The starting design is a nanobody set against a bacterial DUF3768 domain-containing protein.

Target sequence: MPDANTAKIAALNDRARQRLDHCRWILTQGVLSCDPLTVAELLIAVEDFDGFTPDNDPYAEHDCGVIKLSGNTFFWKFDYYDLDLQMHSPDPSDPAVTARVLTIMLADEY

Starting nanobody: QVQLVESGGGLVQPGRSLRLSCAASGYPFFLYEQAWYRQAPGKQRELVASINRFGNTYYADSVKGRFTISRDNGKNTVYLQMNSLKPEDTAVYYCNVERRDYWGQGTQVTVSS

Backbone model:
């Protein structure tokens, strides 16, 4: 069930994805193997993503999405770590204890 | 809508095995870490095992070497193979997605000598 904590997480995820707040961006090998123009367009599409619906974002966290571009399907996903990047964040709604990692991946890799 | 349906529990003697299943729907199963938790009467729910999208696993010390978590992305199903069961494994077992506050009804496992 979505709650106020979930809405806070979604807002933090939106800011990080839009490059308004810091997070670590990871591009998988499949993504890095694409044409450089495609990669540049993909990063813009991730930043501009606003296509959340109850069906594709059922947790209302804005923590993942699908982008179709140049005949490929890409996914992006946030993961929440502690500040040492060793374990899960103790509280994903608290940026003081959370390192956000945004991974962009090619669907075929999984 | 997210749905998590646990099954496979039962009453078994110590030393026996059970395999739990969790049928999941309503979210992109592939992208998320899947986990099993358990809750014994009068105790807090505790993490038993997890498996992320890359196949990396975690196990609580109390079950390491005896339990195995696995996933089948084609069937949107996560499994818990429980071998060498002990009375202290008695609990309701729940599957969970990336520690979200969304829980199914669970499946009862009772290990009785």
């Amino acid at each position: 069930m979505p709650d106020a904590n979930t809405a806070k997480i979604a807002a933090l995820n939106d800011r990080a994805r839009q490059r308004l707040d810091h997070c670590r961006w990871i591009l998988t090998q499949g993504v890095l193997s694409c044409d450089p123009l495609t990669v540049a367009e993909l990063l813009i599409a991730v930043e501009d993503f606003d296509g959340f619906t109850p069906d594709n974002d059922p947790y209302a966290e804005h923590d993942c999405g699908v982008i179709k571009l140049s005949g490929n399907t890409f996914f992006w996903k946030f993961d929440y770590y502690d500040l040492d990047l060793q374990m899960h964040s103790p509280d994903p709604s608290d940026p003081a204890v959370t390192a956000r990692v945004l991974t962009i991946m090619l669907a075929d890799e999984y | 809508q997210v749905q998590l349906v646990e099954s496979g529990g039962g009453l078994v003697q110590p030393g026996r095995s059970l395999r739990l299943s969790c049928a999941a729907s309503g979210y992109p199963f592939f992208l998320y870490e899947q986990a099993w938790y358990r809750q014994a009467p009068g105790k807090q729910r505790e993490l038993v095992a997890s498996i992320n999208r890359f196949g990396n696993t975690y196990y609580a010390d109390s079950v390491k070497g005896r339990f195995t978590i696995s996933r089948d992305n084609g069937k949107n199903t996560v499994y818990l193979q429980m071998n060498s069961l002990k009375p202290e494994d008695t609990a309701v077992y729940y599957c969970n997605v990336e520690r979200r506050d969304y829980w199914g009804q669970g499946t009862q496992v009772t290990v009785s000598s």

Every structure and binding effect described here is predicted by computation, not measured. Residues are numbered sequentially along each chain, without an antibody numbering scheme.

The nanobody's CDR1 lies across the target's strands, with F30, L31 and Y32 covering a patch that includes target C64, F75, K77 and M105. In CDR2, R53 pairs with target D79 and F54 rests on target Y110. CDR3 meets an acidic target loop through R100 and reaches target H88 through R99. Each mutant below changes the nanobody and is compared with the parent, meaning the best design so far.

Do G26->D, F30->R and D101->S together help or harm predicted binding?

Result: They harm it, and the parent stays. D26 leans on target P58 more than glycine does, and S101 grazes target D3. R30 keeps the phenylalanine's contacts with target F75 and Y110 and adds a hydrogen bond to the Y110 backbone. Elsewhere, binder P28 gains target C64 and binder R53 gains Y110, but binder L31 and Y32 lose C64, and Y32 also loses target Y59. That loosening of CDR1 may outweigh the gains, though no single substitution can be blamed.

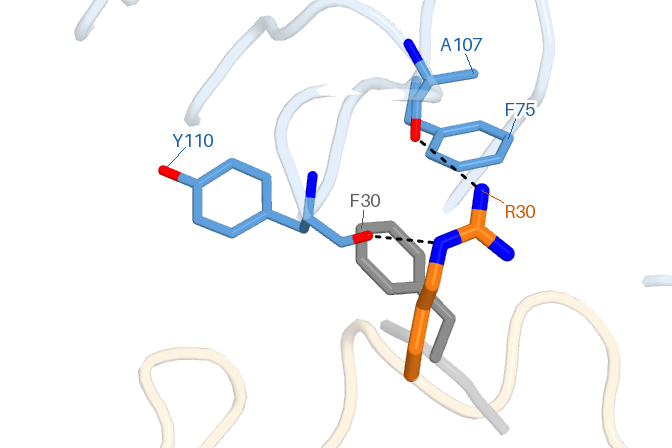
F30->R near target F75, A107 and Y110, with the old side chain gray, the new one orange and target residues blue. Dashes in these pictures mark polar contacts in a single prediction; the description keeps to bonds found in a majority of the models.

Is the P28->Y mutant predicted to bind less well than the parent?

Result: Yes, far less well, so it is set aside. In CDR1, P28 only brushes target C64, and with tyrosine there the nanobody cannot be placed reliably on the target. Trading a rigid proline for a large ring could disturb the loop in this parent, but the contacts do not show the cause.

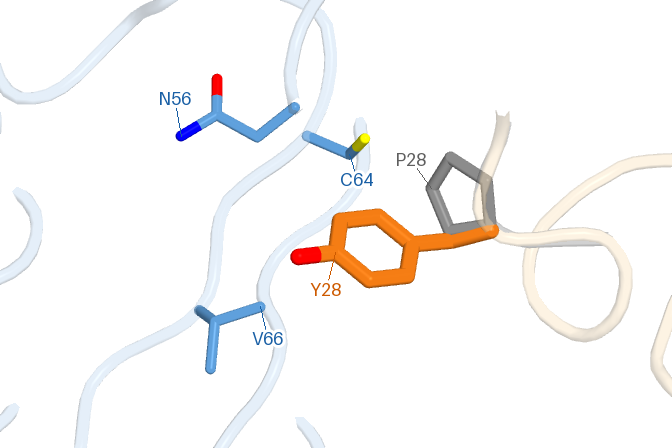
P28->Y laid onto the parent's pose, near target N56, C64 and V66.

If R100->N were the only difference from the parent, would predicted binding remain the same?

Result: No, it would fall sharply, and the parent stays. R100 lies against target Y59 and E61 and forms salt bridges with E61 and D63. Asparagine is short and neutral, so it probably cannot satisfy this acidic loop, and no dependable binding arrangement emerges.

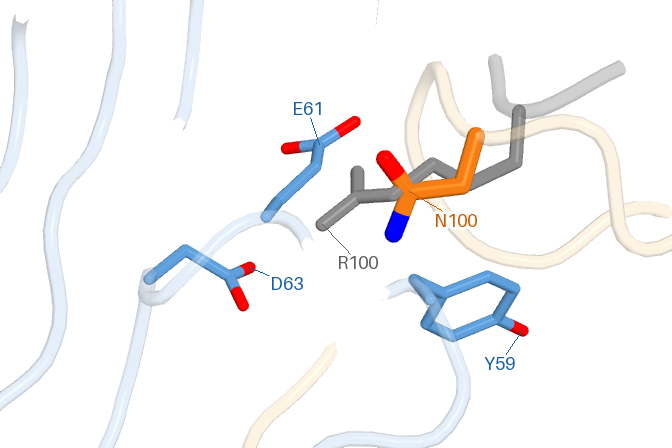
R100->N laid onto the parent's pose, near target Y59, E61 and D63.

Does R100->F help or harm predicted binding?

Result: It harms it greatly, and R100 is kept. A phenyl ring could in principle stack on target Y59, but it offers no charge to E61 or D63, and the mutant's placement is uncertain. Since neither a polar nor an aromatic replacement serves, arginine's long, positively charged side chain seems to be what matters.

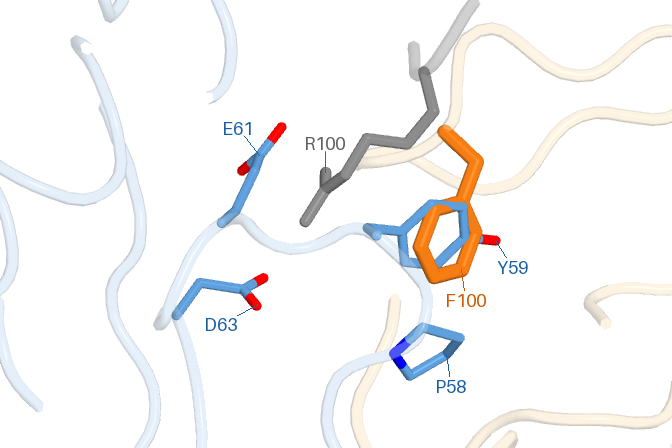
R100->F laid onto the parent's pose, near target P58, Y59, E61 and D63.

Is the mutant with L31->Y, E33->A and R53->Q predicted to bind less well than the parent?

Result: Yes, by a wide margin, and it is dropped. In the parent, L31 nestles among target C64, F75, K77 and M105, E33 hydrogen-bonds to target H88, and R53 pairs with target D79. The mutant enlarges the first and removes the charges of the others, and it finds no convincing fit. Any of these changes could be responsible.

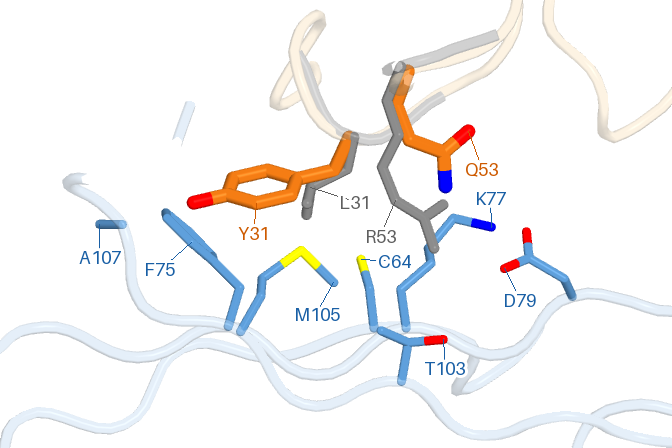
L31->Y and R53->Q laid onto the parent's pose, near target C64, F75, K77, D79 and M105.

If Y27->N, L31->Y and Y32->K were the only differences from the parent, would predicted binding remain the same?

Result: No, it would drop steeply, so the parent stands. Y27 only skims target P58 and Y59, but L31 and Y32 are central, with Y32 touching target Y59, C64 and K77 and hydrogen-bonding to D63. Tyrosine may crowd the leucine's space, while lysine gives up a ring and brings positive charge near target K77. No reliable complex is available to test either idea.

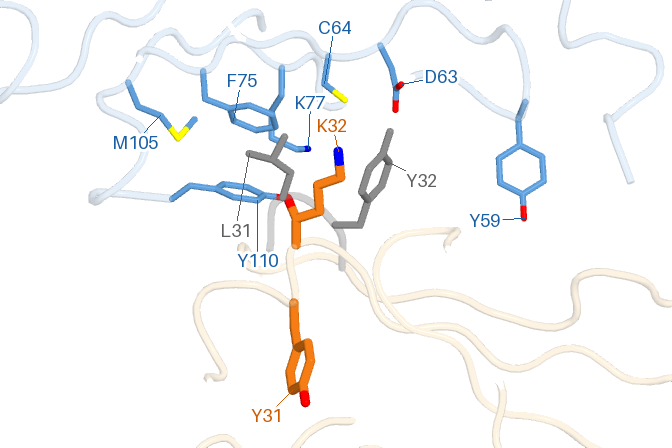
Y32->K and L31->Y near target Y59, D63, C64, F75, K77 and M105.

Does F30->I help or harm predicted binding?

Result: Neither, really, and the parent keeps F30. Isoleucine still meets target F75 but no longer reaches Y110. A smaller hydrophobic side chain appears sufficient here.

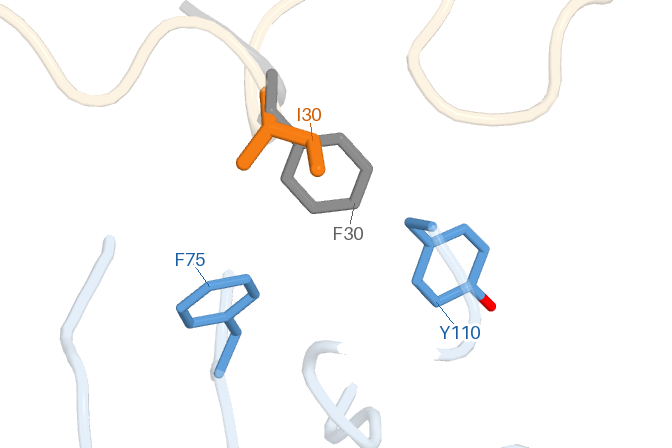
F30->I near target F75 and Y110.

Is the mutant with P28->Y, R53->K and F54->W predicted to bind less well than the parent?

Result: No, it is predicted to bind better and becomes the parent. Y28 settles against target N56, C64 and F75, where proline hardly reaches the surface. K53 keeps the salt bridge to target D79 and the contact with M105, without arginine's close approach to the like-charged target K77. W54 spreads from target Y110 onto T103 and M105. Broader packing and less repulsion plausibly explain the gain. Because P28->Y alone fares so badly, its effect seems to depend on one or both CDR2 substitutions.

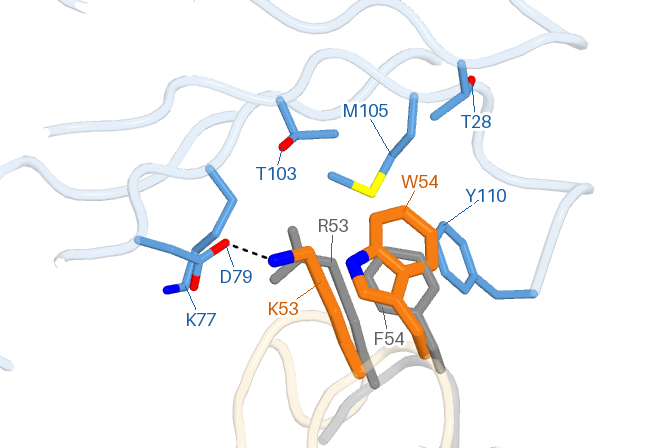
R53->K and F54->W near target K77, D79, T103, M105 and Y110.

If Y27->F, L31->T and K53->R were the only differences from the parent, would predicted binding remain the same?

Result: No, it would be much weaker, and none is kept. The mutant has no trustworthy placement. Y27 makes only glancing contact, and arginine at 53 works in the starting design, although its neighbours now differ. Suspicion therefore falls on T31, which is smaller and more polar than the leucine lying against target F75 and M105.

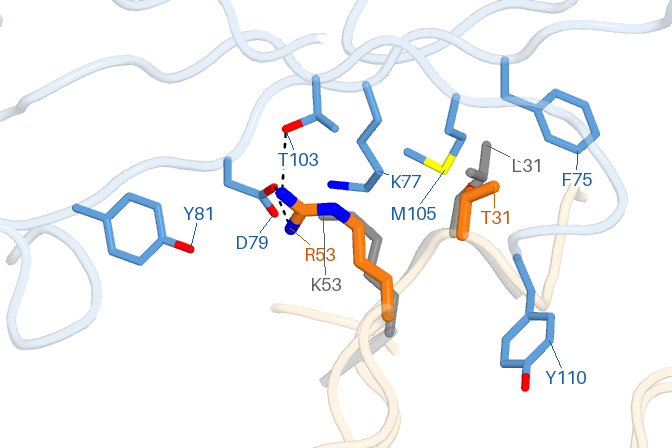
L31->T and K53->R near target F75, K77, D79 and M105.

Do Q34->M, W54->F and R99->G together help or harm predicted binding?

Result: They make little difference, and the parent stays. Position 34 has no lasting target contact with either side chain. F54 holds target Y110 but gives up T103 and M105, and G99 loses target H88. Unless the effects offset one another, these lost contacts are dispensable.

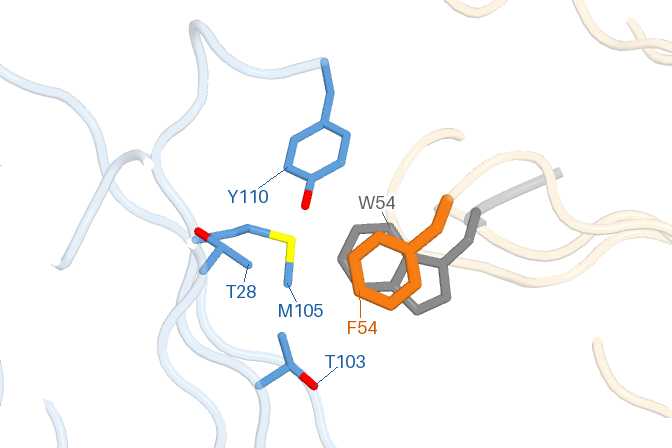
W54->F near target T28, T103, M105 and Y110.

Is the mutant with G26->A, L31->F and R99->L predicted to bind less well than the parent?

Result: Yes, much less well, and it is discarded. G26 sits lightly by target D55 and P58, and R99 rests on H88, a contact that already looks dispensable. The mutant cannot be positioned with confidence. F31 is hydrophobic like leucine, but its rigid ring may not fit between target C64, F75, K77 and M105.

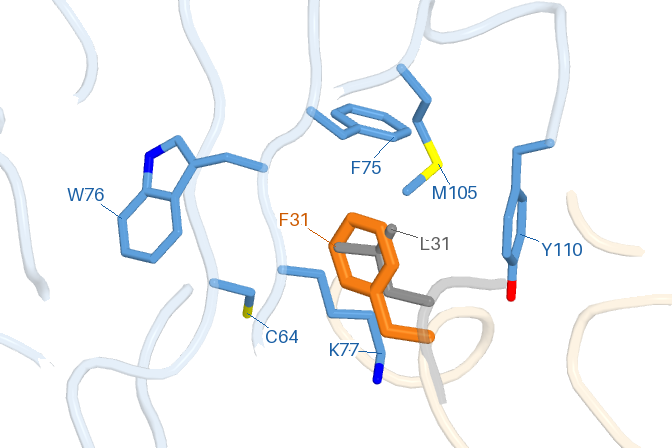
L31->F near target C64, F75, K77 and M105.

If Y102->N were the only difference from the parent, would predicted binding remain the same?

Result: No, it would increase, and this mutant becomes the parent. Y102, at the end of CDR3, has no persistent contact with the target, and N102 just grazes target Y59. So faint a contact does not explain the gain, which may instead come from how the loop sits.

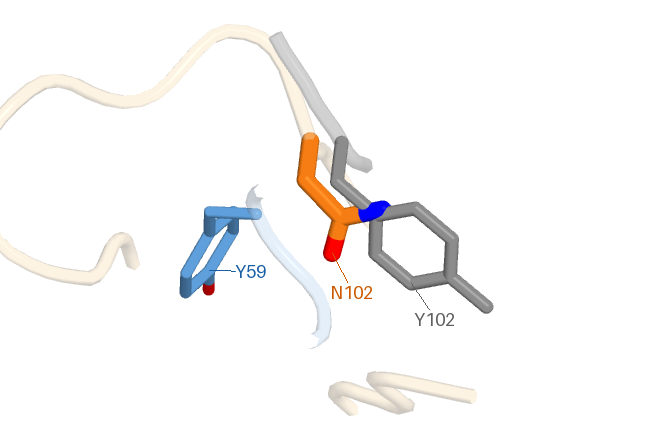
Y102->N near target Y59.

Does Y32->M help or harm predicted binding?

Result: It harms it severely, so Y32 stays. The tyrosine lies against target D63, C64 and K77 and hydrogen-bonds to D63. Methionine offers neither a flat ring nor a hydroxyl, and the modelled complex becomes unreliable. The tyrosine evidently matters, though this substitution cannot separate its shape from its hydrogen bond.

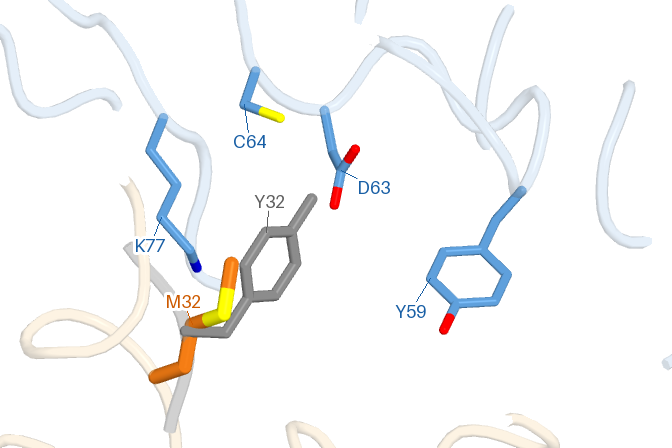
Y32->M near target Y59, D63, C64 and K77.

Is the mutant with Y28->F, Y32->T and R100->H predicted to bind less well than the parent?

Result: Yes, far less well, and the parent is retained. F28 removes only the hydroxyl from a ring that touches target N56, C64, V66 and F75. T32 is probably too short to stand in for tyrosine, and H100 is shorter than arginine and mostly neutral. Both of the binder's polar links to target D63 are thus at risk, which may be why no clear binding mode appears.

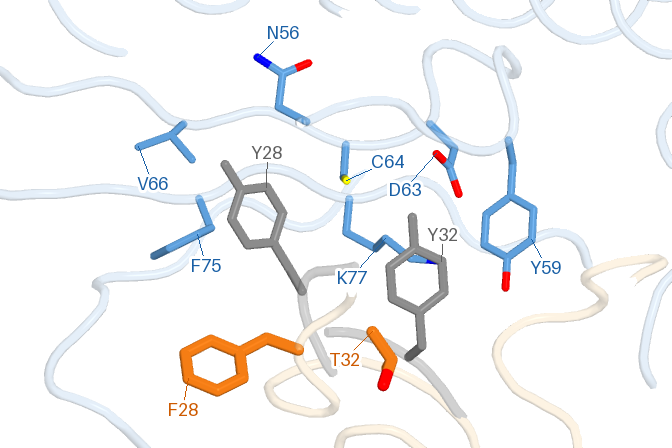
Y28->F and Y32->T laid onto the parent's pose, near target N56, D63, C64, V66, F75 and K77.

If F30->M, V97->Y and R100->L were the only differences from the parent, would predicted binding remain the same?

Result: No, it would decline heavily, and the parent stays. F30 rests on target F75, and V97 lightly touches Y59, where tyrosine would need more room. Where the mutant sits is unresolved. Leucine cannot form the salt bridges of R100 to target E61 and D63, which could be explanation enough.

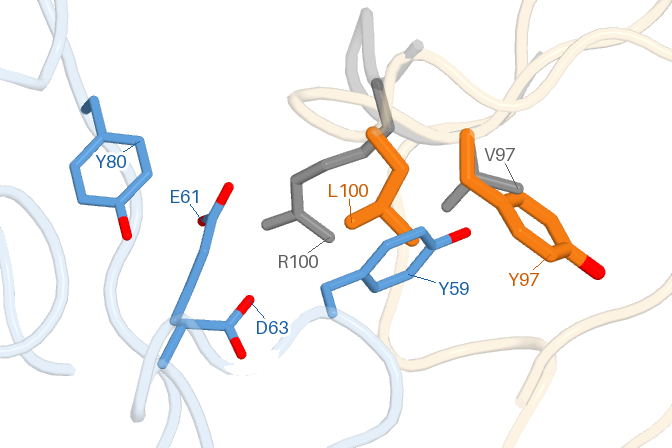
R100->L and V97->Y laid onto the parent's pose, near target Y59, E61, D63 and Y80.

Do G26->L, Y27->K and R99->L together help or harm predicted binding?

Result: They help, and all are carried forward. L26 lies against target P58 and Y59, where glycine offers almost no surface. K27 turns a marginal position into contacts with target D55 and N56, including a salt bridge to D55. L99 keeps the contact with target H88, and binder E98 no longer sits close to the like-charged target D63. The new CDR1 contacts are a plausible source of the gain, but the substitutions share the credit.

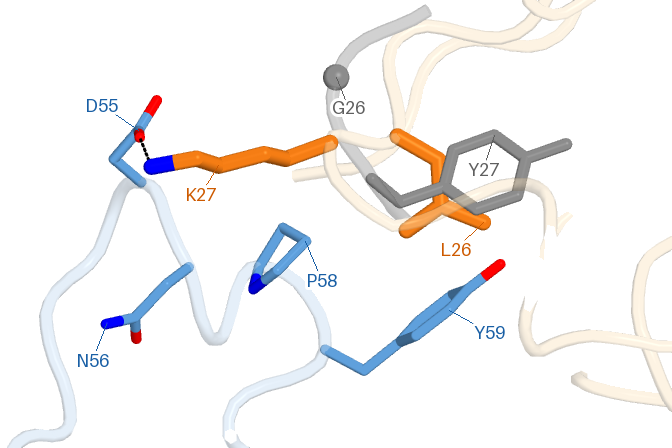
Y27->K and G26->L near target D55, N56, P58 and Y59.

This mutant is the best design overall, carrying G26->L, Y27->K, P28->Y, R53->K, F54->W, R99->L and Y102->N. It is predicted to bind far better than the starting design, with moderate confidence in the modelled interface.

Final nanobody: QVQLVESGGGLVQPGRSLRLSCAASLKYFFLYEQAWYRQAPGKQRELVASINKWGNTYYADSVKGRFTISRDNGKNTVYLQMNSLKPEDTAVYYCNVELRDNWGQGTQVTVSS

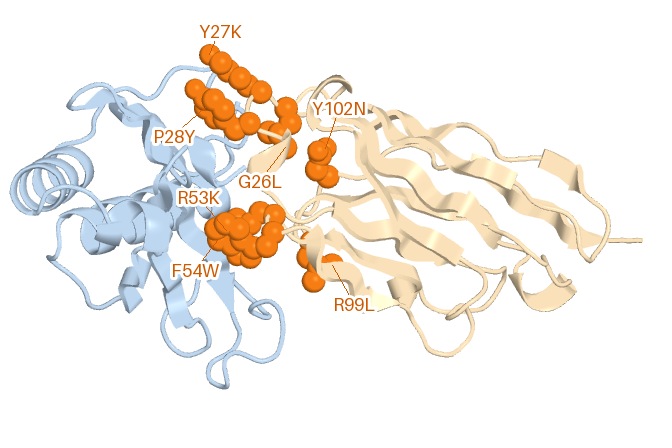
The whole final complex, with the target pale blue, the nanobody pale orange and side chains that differ from the start as orange spheres.

For this target, the predictions favor a core of binder R100, pairing with target E61 and D63, and binder Y32, covering C64 and hydrogen-bonding to D63. They also favor leucine at 31 against target F75 and M105, although that position changes only alongside others. Around this core, the favored combination places lysines at 27 and 53 opposite target D55 and D79, leucine at 26 on target P58 and Y59, and aromatic rings at 28 and 54. Asparagine is preferred to tyrosine at 102, for unclear reasons. Position 30 accepts a smaller hydrophobic residue, and 99 appears tolerant. The changes to avoid are removing the charge at 100, replacing the tyrosine at 32, putting a ring or a small polar residue at 31, and introducing Y28 without its accompanying CDR2 substitutions.